Editing a minibinder against a four helix bundle protein

The target is a four helix bundle protein from Candidatus Peregrinibacteria.

Target sequence: MAFASFEDIEAWKEARSLMRLVRKFTKRAVAKKDWAWADQISRATVSIMANIAEGNDATTNPEFIMFLGYAKRSAAEVRSLLYPGLDDGYVLEKEFEEASAMTKKIGAQLAKLMRYLHEHTKPNRIGTSKPATPLPSYQATNISCN

Starting binder sequence: DAVERFREVIREAKRAGVPGAERAEEFLEALEAALKQVKGNPSAREELRKSIRRLRRRLRRRLRRLRRREEGGEEEEEEEEE

Structure prediction before any mutation:
Amino acid sequence: MAFASFEDIEAWKEARSLMRLVRKFTKRAVAKKDWAWADQISRATVSIMANIAEGNDATTNPEFIMFLGYAKRSAAEVRSLLYPGLDDGYVLEKEFEEASAMTKKIGAQLAKLMRYLHEHTKPNRIGTSKPATPLPSYQATNISCN
Amino acid sequence: DAVERFREVIREAKRAGVPGAERAEEFLEALEAALKQVKGNPSAREELRKSIRRLRRRLRRRLRRLRRREEGGEEEEEEEEE
């Protein structure tokens, strides 16, 4: 039984909505032969959904947190890619504001879930006899939960 | 083909009563829809295929463990080392 089932689906729903908006941007980029940018932002956007799905299938909270960290990083990558999209005319100013806000909301939702999982780690969830693997985000000096 | 291979493992898992098989089906349907959204984006499609393959391997591992238990399994302990 997953402890955090799809009740955290809001970030996943936001990522799905972001995908639809990004598709408008990628169509414009492809029309101007910028296939690399279109592929990069599409990959980053789907990575959010994929990592949430894989994290939800995880057997331990530390593993779930790891996947959510990857998803959060992918949301930041999408936000970063919006800037060259705006500069090159693939993303309109209003769309930039909308998509940027969506990526920030996704990141905040993921950070909140990661904090919850960290604070509510259950040693007996699925045989926790293995030592906890150090999580990359917890060993870095820049661990922050917004 | 990554979708079809996962679907086949899901069918086997559902017949065998593996916990989580229905949820795996929900994830596959969602990832399949995402694949349609990114046609013509090879990196995005490969990212999704990698995710589908990883989920399939996890479900297959659970199925093998269940079958081993039902067969009174003794023999399969060393396969997990590879």

Every structure here is a computer model of the binder with its target, and every binding outcome is a prediction from those models rather than a measurement.

The first mutant changes the binder's Gln37 to Glu, Ala44 to Ile and Arg62 to Gln, and is predicted to diminish binding. In the parent sequence, Gln37 on helix 2 rests against the target's Met19. On helix 3, Ala44 nestles against the target's Ser42, Arg43 and Val46, and Arg62 forms a salt bridge with its Asp57. The mutant has no reliable docked position. Added charge, added bulk or the lost bridge could each be responsible.

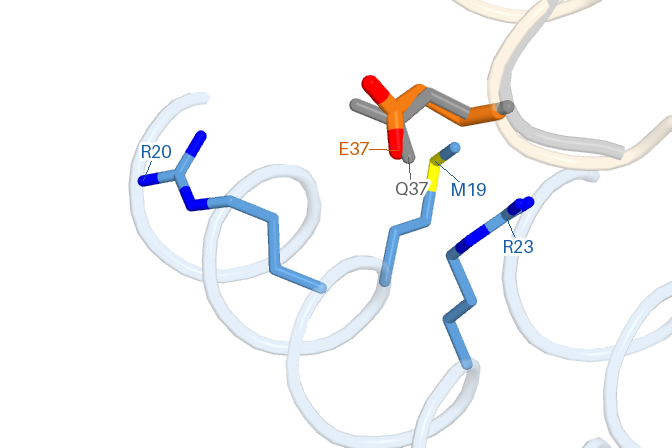
Gln37 to Glu, overlaid on the parent's pose near Met19, Arg20 and Arg23, with the old side chain gray, the new one orange and target residues blue. Throughout, dashed lines are the polar contacts of just the one model drawn; a bond that most other predictions lack is treated as absent in the text.

Changing the binder's Arg23 to Ser lowers predicted affinity. This helix 2 arginine only grazes the target's Asn56, yet without it the model cannot place the binder with confidence. So light a contact does not readily explain the loss.

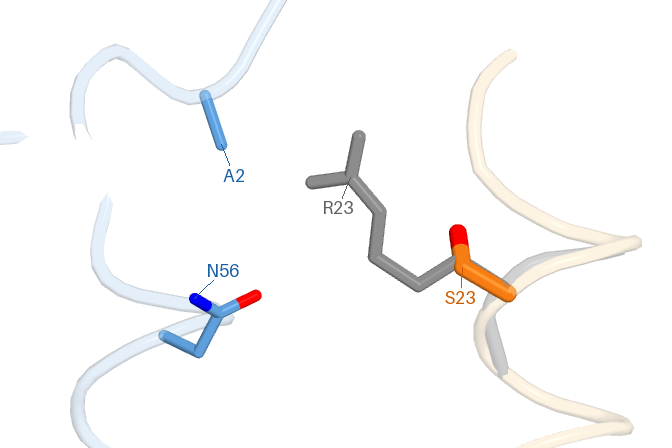
Arg23 to Ser, overlaid on the parent's pose near the target's Ala2 and Asn56.

With Ala33 to Ser, also on helix 2, predicted binding is essentially unchanged. The alanine brushes the target's Arg16, while the serine finds no lasting partner. The binder shifts, and its Ser51 now leans on the target's Glu54, with no net benefit.

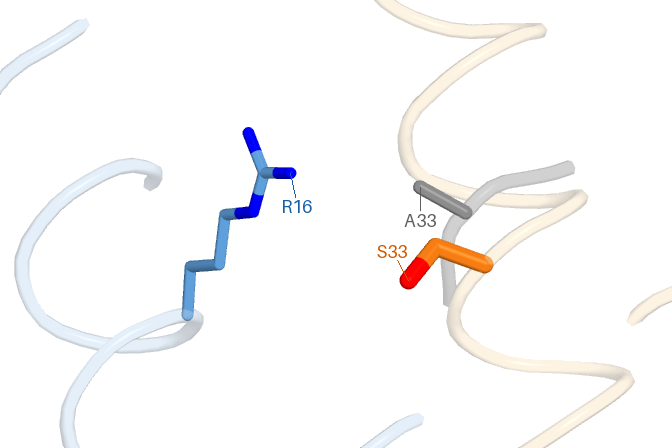
Ala33 to Ser beside the target's Arg16.

A mutant combining Arg23 to Lys, Arg54 to Gln and Arg58 to His is predicted to diminish binding. In the parent, the binder's Arg54 pairs with the target's Glu54, and its Arg58 with the target's Asp57 and Glu63. Glutamine is neutral and histidine mostly so, which makes lost charge pairing a plausible cause. But Arg23 changes too, and the mutant's placement is too uncertain to assign blame.

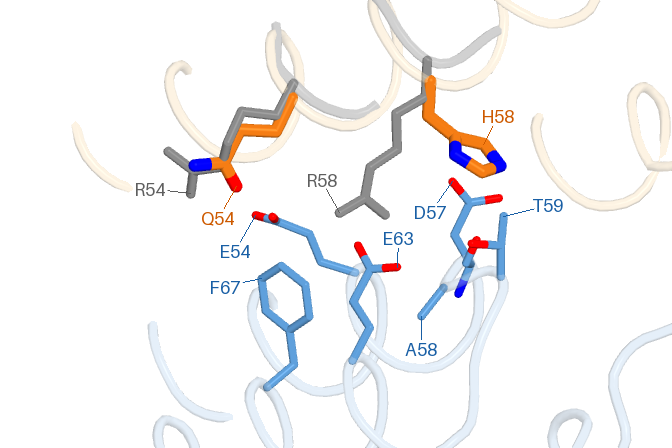
Arg58 to His and Arg54 to Gln, overlaid on the parent's pose near the target's Glu54, Asp57 and Glu63.

Ala44 to Pro leaves predicted affinity about level. Proline sits against the same target residues, Ser42, Arg43 and Val46, and is probably tolerated because it is compact and near the start of helix 3, where it disturbs the backbone least. The binder's Ser43 loses its hydrogen bond to the target's Asp39, while helix 2 picks up contacts with the target's Ile9, Trp12 and Arg20.

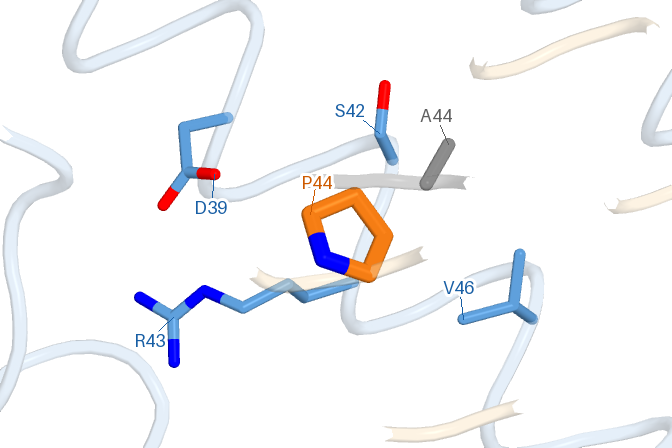
Ala44 to Pro among the target's Asp39, Ser42, Arg43 and Val46.

Predicted affinity is lower for Ser51 to Gly, and no dependable complex emerges. The binder's serine, on helix 3, hydrogen bonds to the target's Glu54. Glycine removes that hydroxyl and also tends to loosen helices, so either effect may contribute.

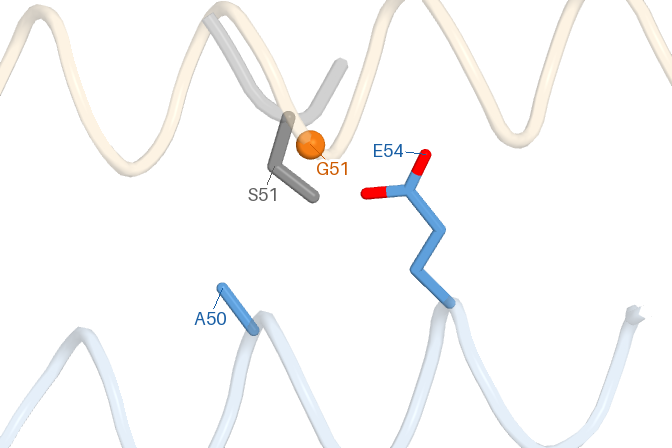
Ser51 to Gly near the target's Ala50 and Glu54.

The edit Arg58 to Trp is predicted to diminish binding and leaves the docking uncertain. Tryptophan is bulky and uncharged, so it cannot reproduce the arginine's salt bridges to the target's Asp57 and Glu63. Because this edit comes alone, it suggests more directly that the acidic patch prefers a flexible, positive partner.

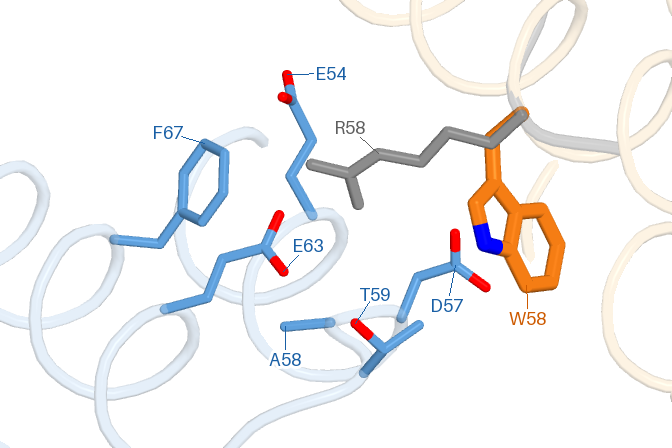
Arg58 to Trp, overlaid on the parent's pose near the target's Asp57, Glu63 and Phe67.

Making Ala30 to Ile, Ala44 to Trp and Ser51 to Tyr together gives lower predicted affinity. The small originals lie against the target: Ala30 at Trp12, Ala44 at Val46 and its neighbors, and Ser51 at Glu54. Enlarging them all may hold the helices apart, though without a trustworthy pose no particular clash can be identified.

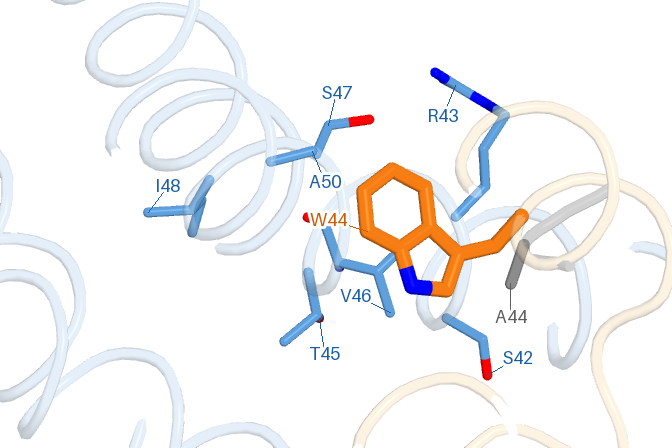
Ala44 to Trp, overlaid on the parent's pose near the target's Ser42, Arg43 and Val46.

The mutant with Ala34 to Ile, Ser51 to His and Arg54 to Tyr is predicted to diminish binding. The binder's Ala34, on helix 2, lightly touches the target's Met19 and Met49, while Ser51 and Arg54 both engage the target's Glu54. Replacing that hydroxyl and positive charge with rings could leave the glutamate poorly partnered, but the model offers no firm placement to check this against.

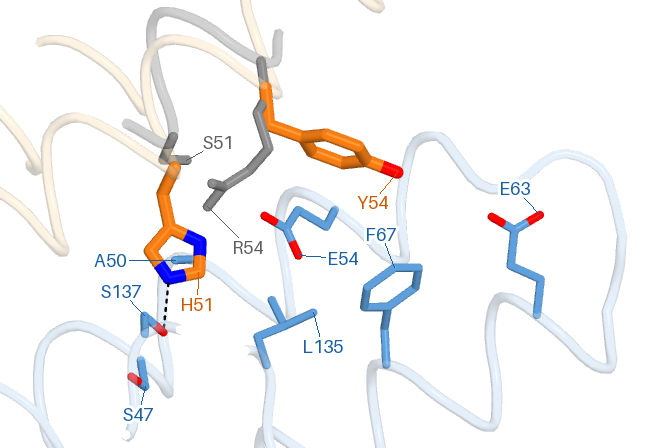
Ser51 to His and Arg54 to Tyr near the target's Ala50, Glu54 and Glu63.

For Arg23 to Ser, Ser51 to Asp and Arg58 to Met, predicted affinity is lower and the binding position is unresolved. Aspartate would bring a negative charge toward the target's Glu54, and methionine cannot form salt bridges with its Asp57 and Glu63. However, Arg23 to Ser already lowers the prediction alone, so the other edits cannot be judged separately.

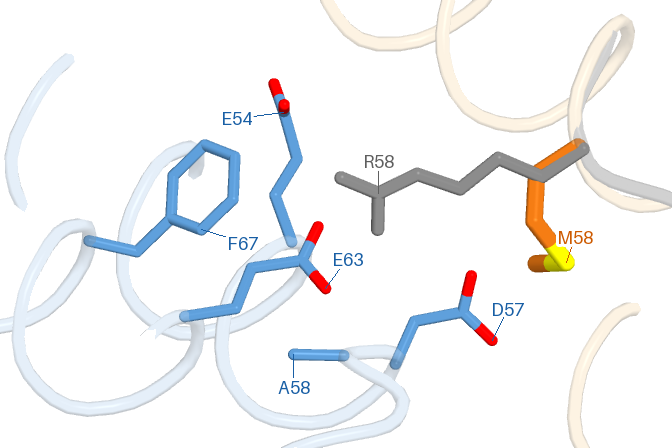
Arg58 to Met, overlaid on the parent's pose near the target's Glu54, Asp57 and Glu63.

Arg58 to Lys makes little difference to predicted binding. Lysine keeps the salt bridge to the target's Glu63 but merely rests against Asp57. Elsewhere, the binder's Phe27 gains contact with the target's Trp12, and its Arg54 packs against Glu54. Set beside tryptophan, this suggests that positive charge matters more here than arginine's exact shape. The starting design remains the parent sequence.

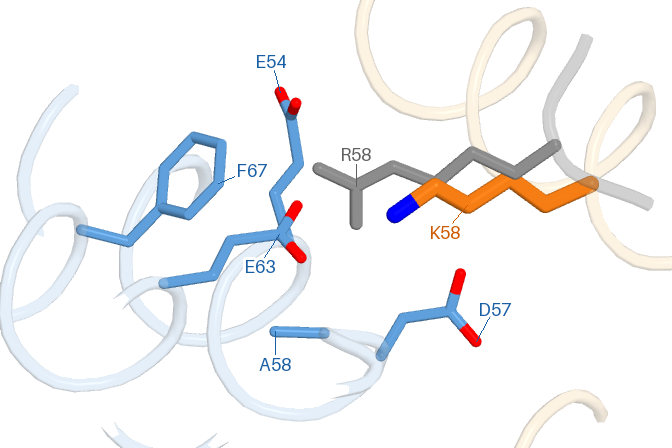
Arg58 to Lys near the target's Glu54, Asp57 and Glu63.

Phe27 to Ser is predicted to boost binding greatly. The phenylalanine on helix 2 lay against the target's Phe6, Ala53 and Asn56. Serine stays close to Ala53 and hydrogen bonds to its backbone and to Asn56. The binder also shifts: its Arg23 makes a backbone hydrogen bond with the target's Asn56, Leu31 meets Ala53, and Ala33 meets Trp12. The ring probably acted as a spacer, and a small polar residue lets the helix settle in. This mutant becomes the parent sequence.

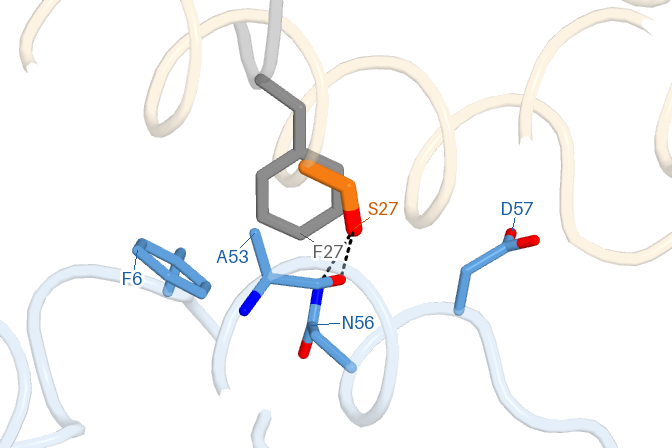
Phe27 to Ser near the target's Phe6, Ala53, Asn56 and Asp57.

Combining Arg23 to Tyr, Glu26 to Met and Ala44 to Met gives much lower predicted affinity. In the new parent, the binder's Arg23 bonds with the target's Asn56, Glu26 on helix 2 lies against its Ser5 and Phe6, and Ala44 skims its Val46. The mutant has no convincing docked arrangement. The earlier sensitivity of Arg23 makes it a suspect, but the edits are not separated.

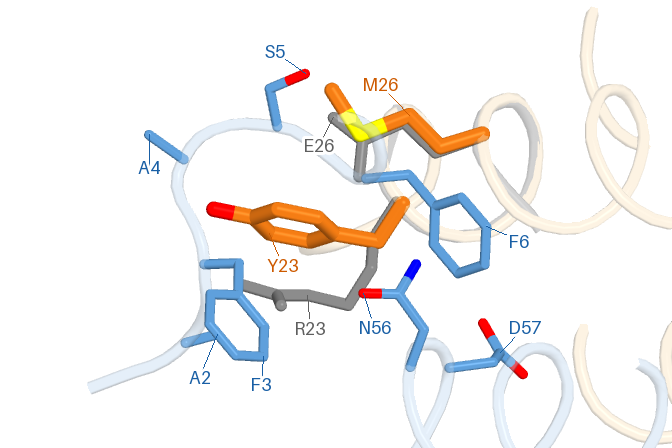
Arg23 to Tyr and Glu26 to Met, overlaid on the parent's pose near the target's Ser5, Phe6 and Asn56.

Predicted affinity is higher with Gln37 to Thr. Threonine keeps the contact with the target's Met19 and adds a hydrogen bond, involving backbone, with the target's Arg23. Its short, branched side chain may fit this end of helix 2 more snugly than a long glutamine. The edit is carried forward into the parent sequence.

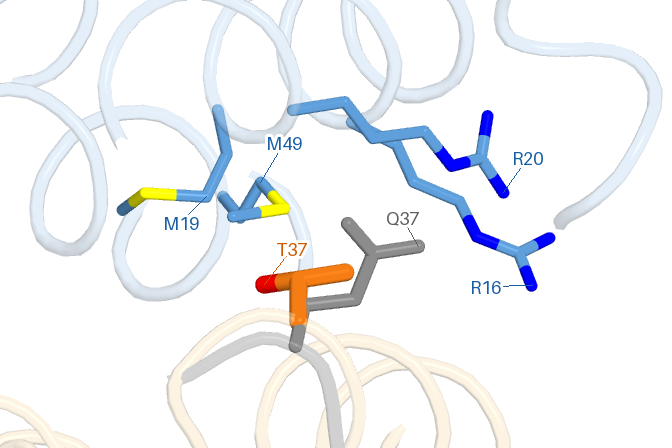
Gln37 to Thr near the target's Arg16, Met19 and Arg20.

Changing the binder's Leu66 to Phe has no clear effect on predicted binding. Neither side chain at this helix 3 position makes lasting contact with the target, so the larger hydrophobic surface presumably has nothing to work with.

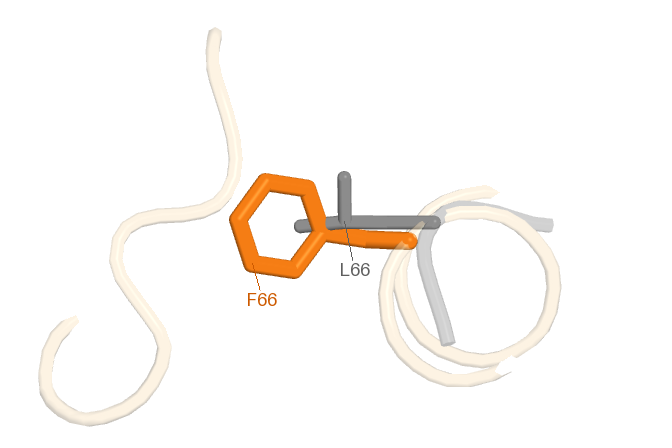
Leu66 to Phe, with no target residue close enough to be drawn.

Glu26 to Ile, Leu31 to Met and Glu47 to Ile are together predicted to diminish binding. Position 26 gives up the target's Phe6 for a faint touch on Asn56, while Met31 keeps leucine's contacts with Ala50 and Ala53. On helix 3, Ile47 lies against the target's Arg43 and Val46 but loses glutamate's salt bridge to Arg43 and hydrogen bond to Ser47. The binder's Ser51 also stops packing against the target's Glu54. The lost polar bonds are a likely cause, though not an isolated one.

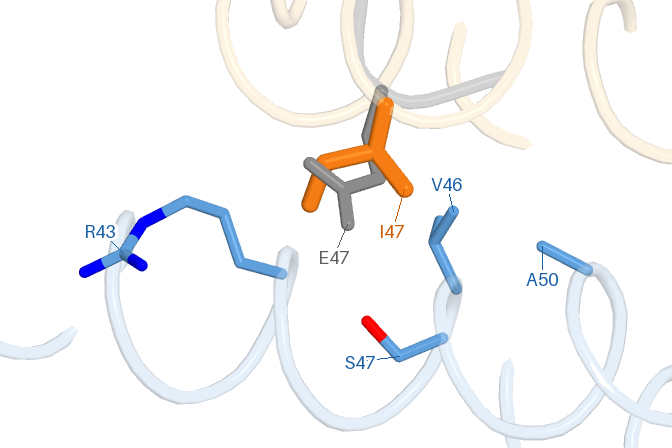
Glu47 to Ile near the target's Arg43, Val46 and Ser47.

Lys39 to Glu, in the binder's loop between helices 2 and 3, leaves predicted affinity much the same. Lysine has no steady partner, and glutamate only just reaches the target's Arg23. Meanwhile, the binder's Arg23 and Arg58 lose hydrogen bonds to the backbone of the target's Asn56 and Asp57, respectively. A nearby opposite charge does not guarantee a salt bridge.

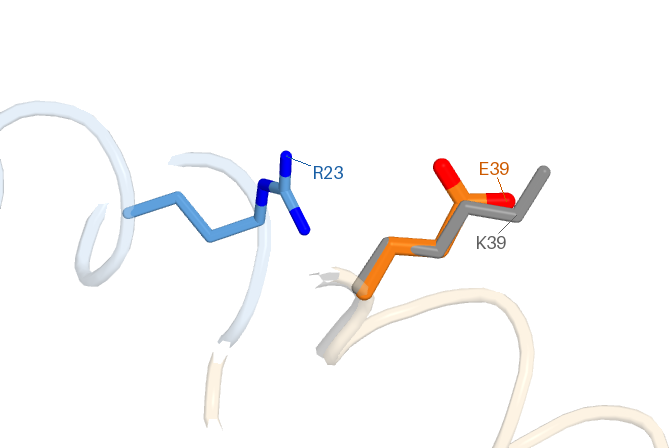
Lys39 to Glu near the target's Arg23.

The mutant carrying Ala30 to Leu, Asn41 to Asp and Arg65 to Glu is predicted to boost binding. Leu30 keeps contact with the target's Trp12 and exchanges Phe6 for Ala53. In the loop, Asp41 preserves the hydrogen bond to the target's Ser42, and Lys39 gains a backbone hydrogen bond with the target's Arg23. Position 65 has no steady target contact before or after. Better hydrophobic filling and a more favorable loop are both plausible explanations, and all three edits enter the parent sequence.

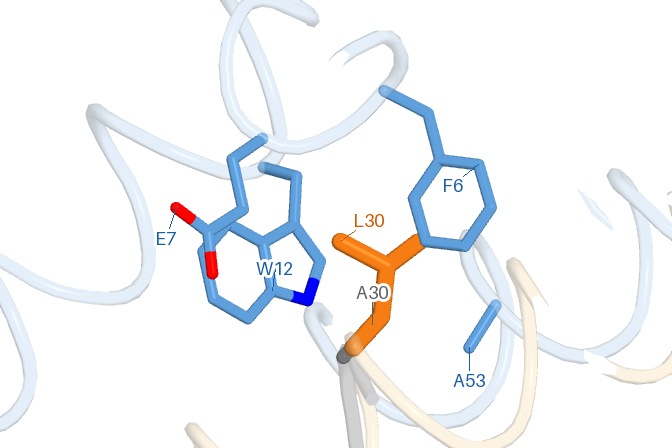
Ala30 to Leu near the target's Phe6, Trp12 and Ala53.

With Glu29 to Phe, predicted binding stays about where it was. The helix 2 glutamate had no regular partner, whereas the ring reaches the target's Phe3 and Ile143, and the binder's Ala24 gains a backbone hydrogen bond with Asp57. These contacts do not explain the flat result, and the edit is not kept.

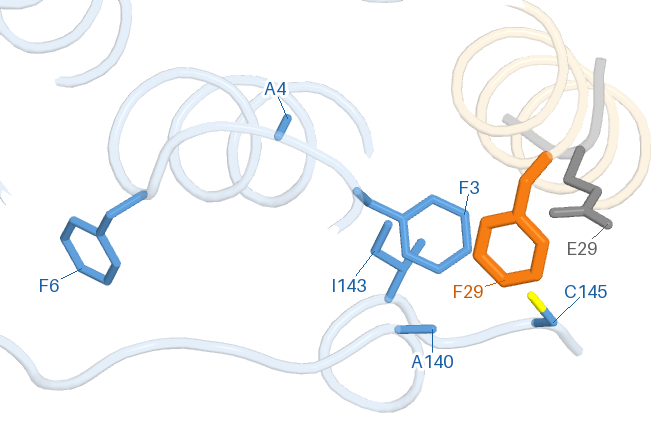
Glu29 to Phe near the target's Phe3, Phe6 and Ile143.

The best design overall carries Phe27 to Ser, Ala30 to Leu, Gln37 to Thr, Asn41 to Asp and Arg65 to Glu. Its interface is confidently modeled, and its predicted affinity is much higher than that of the starting design.

Final binder sequence: DAVERFREVIREAKRAGVPGAERAEESLELLEAALKTVKGDPSAREELRKSIRRLRRRLRRRLRELRRREEGGEEEEEEEEE

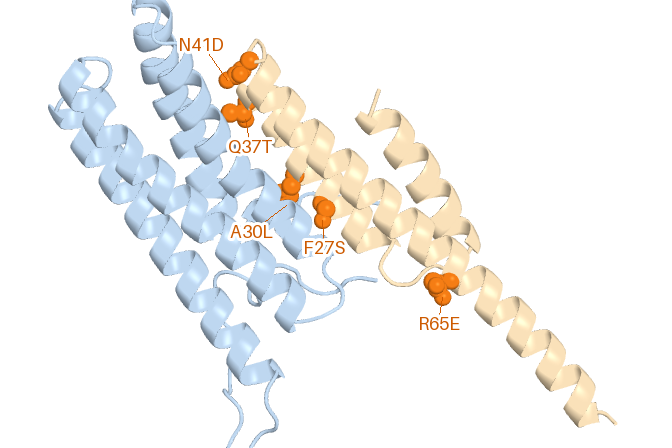
The final complex, with the target pale blue, the binder pale orange and side chains that differ from the start as orange spheres.

On binder helix 2, the predictions favor a small polar residue at 27, where serine bonds to the target's Asn56 and the backbone of Ala53 and Asp57, and an arginine at 23 beside Asn56. Nonpolar Leu30, Leu31, Ala33 and Ala34 cover the target's Trp12, Met49, Ala50 and Ala53, with compact Thr37 and Val38 against its Met19. The binder's Asp41 and Ser43 supply hydrogen bonds to the target's Ser42 and Asp39.

On helix 3, the predictions favor compact Ala44 and nonpolar Leu48 against the target's Val46, and matched charges beyond. The binder's Glu47 faces the target's Arg43, its Ser51 offers a hydroxyl to the target's Glu54, and positive residues at 54, 58 and 62 meet the target's Glu54, Asp57 and Glu63. Single edits argue against phenylalanine at 27, serine at 23, glycine at 51 and tryptophan at 58. Combined edits suggest, less firmly, avoiding bulk at 44 and 51 and keeping the charges at 47, 54 and 62. Phenylalanine at the periphery, at 29 or 66, brings no predicted gain.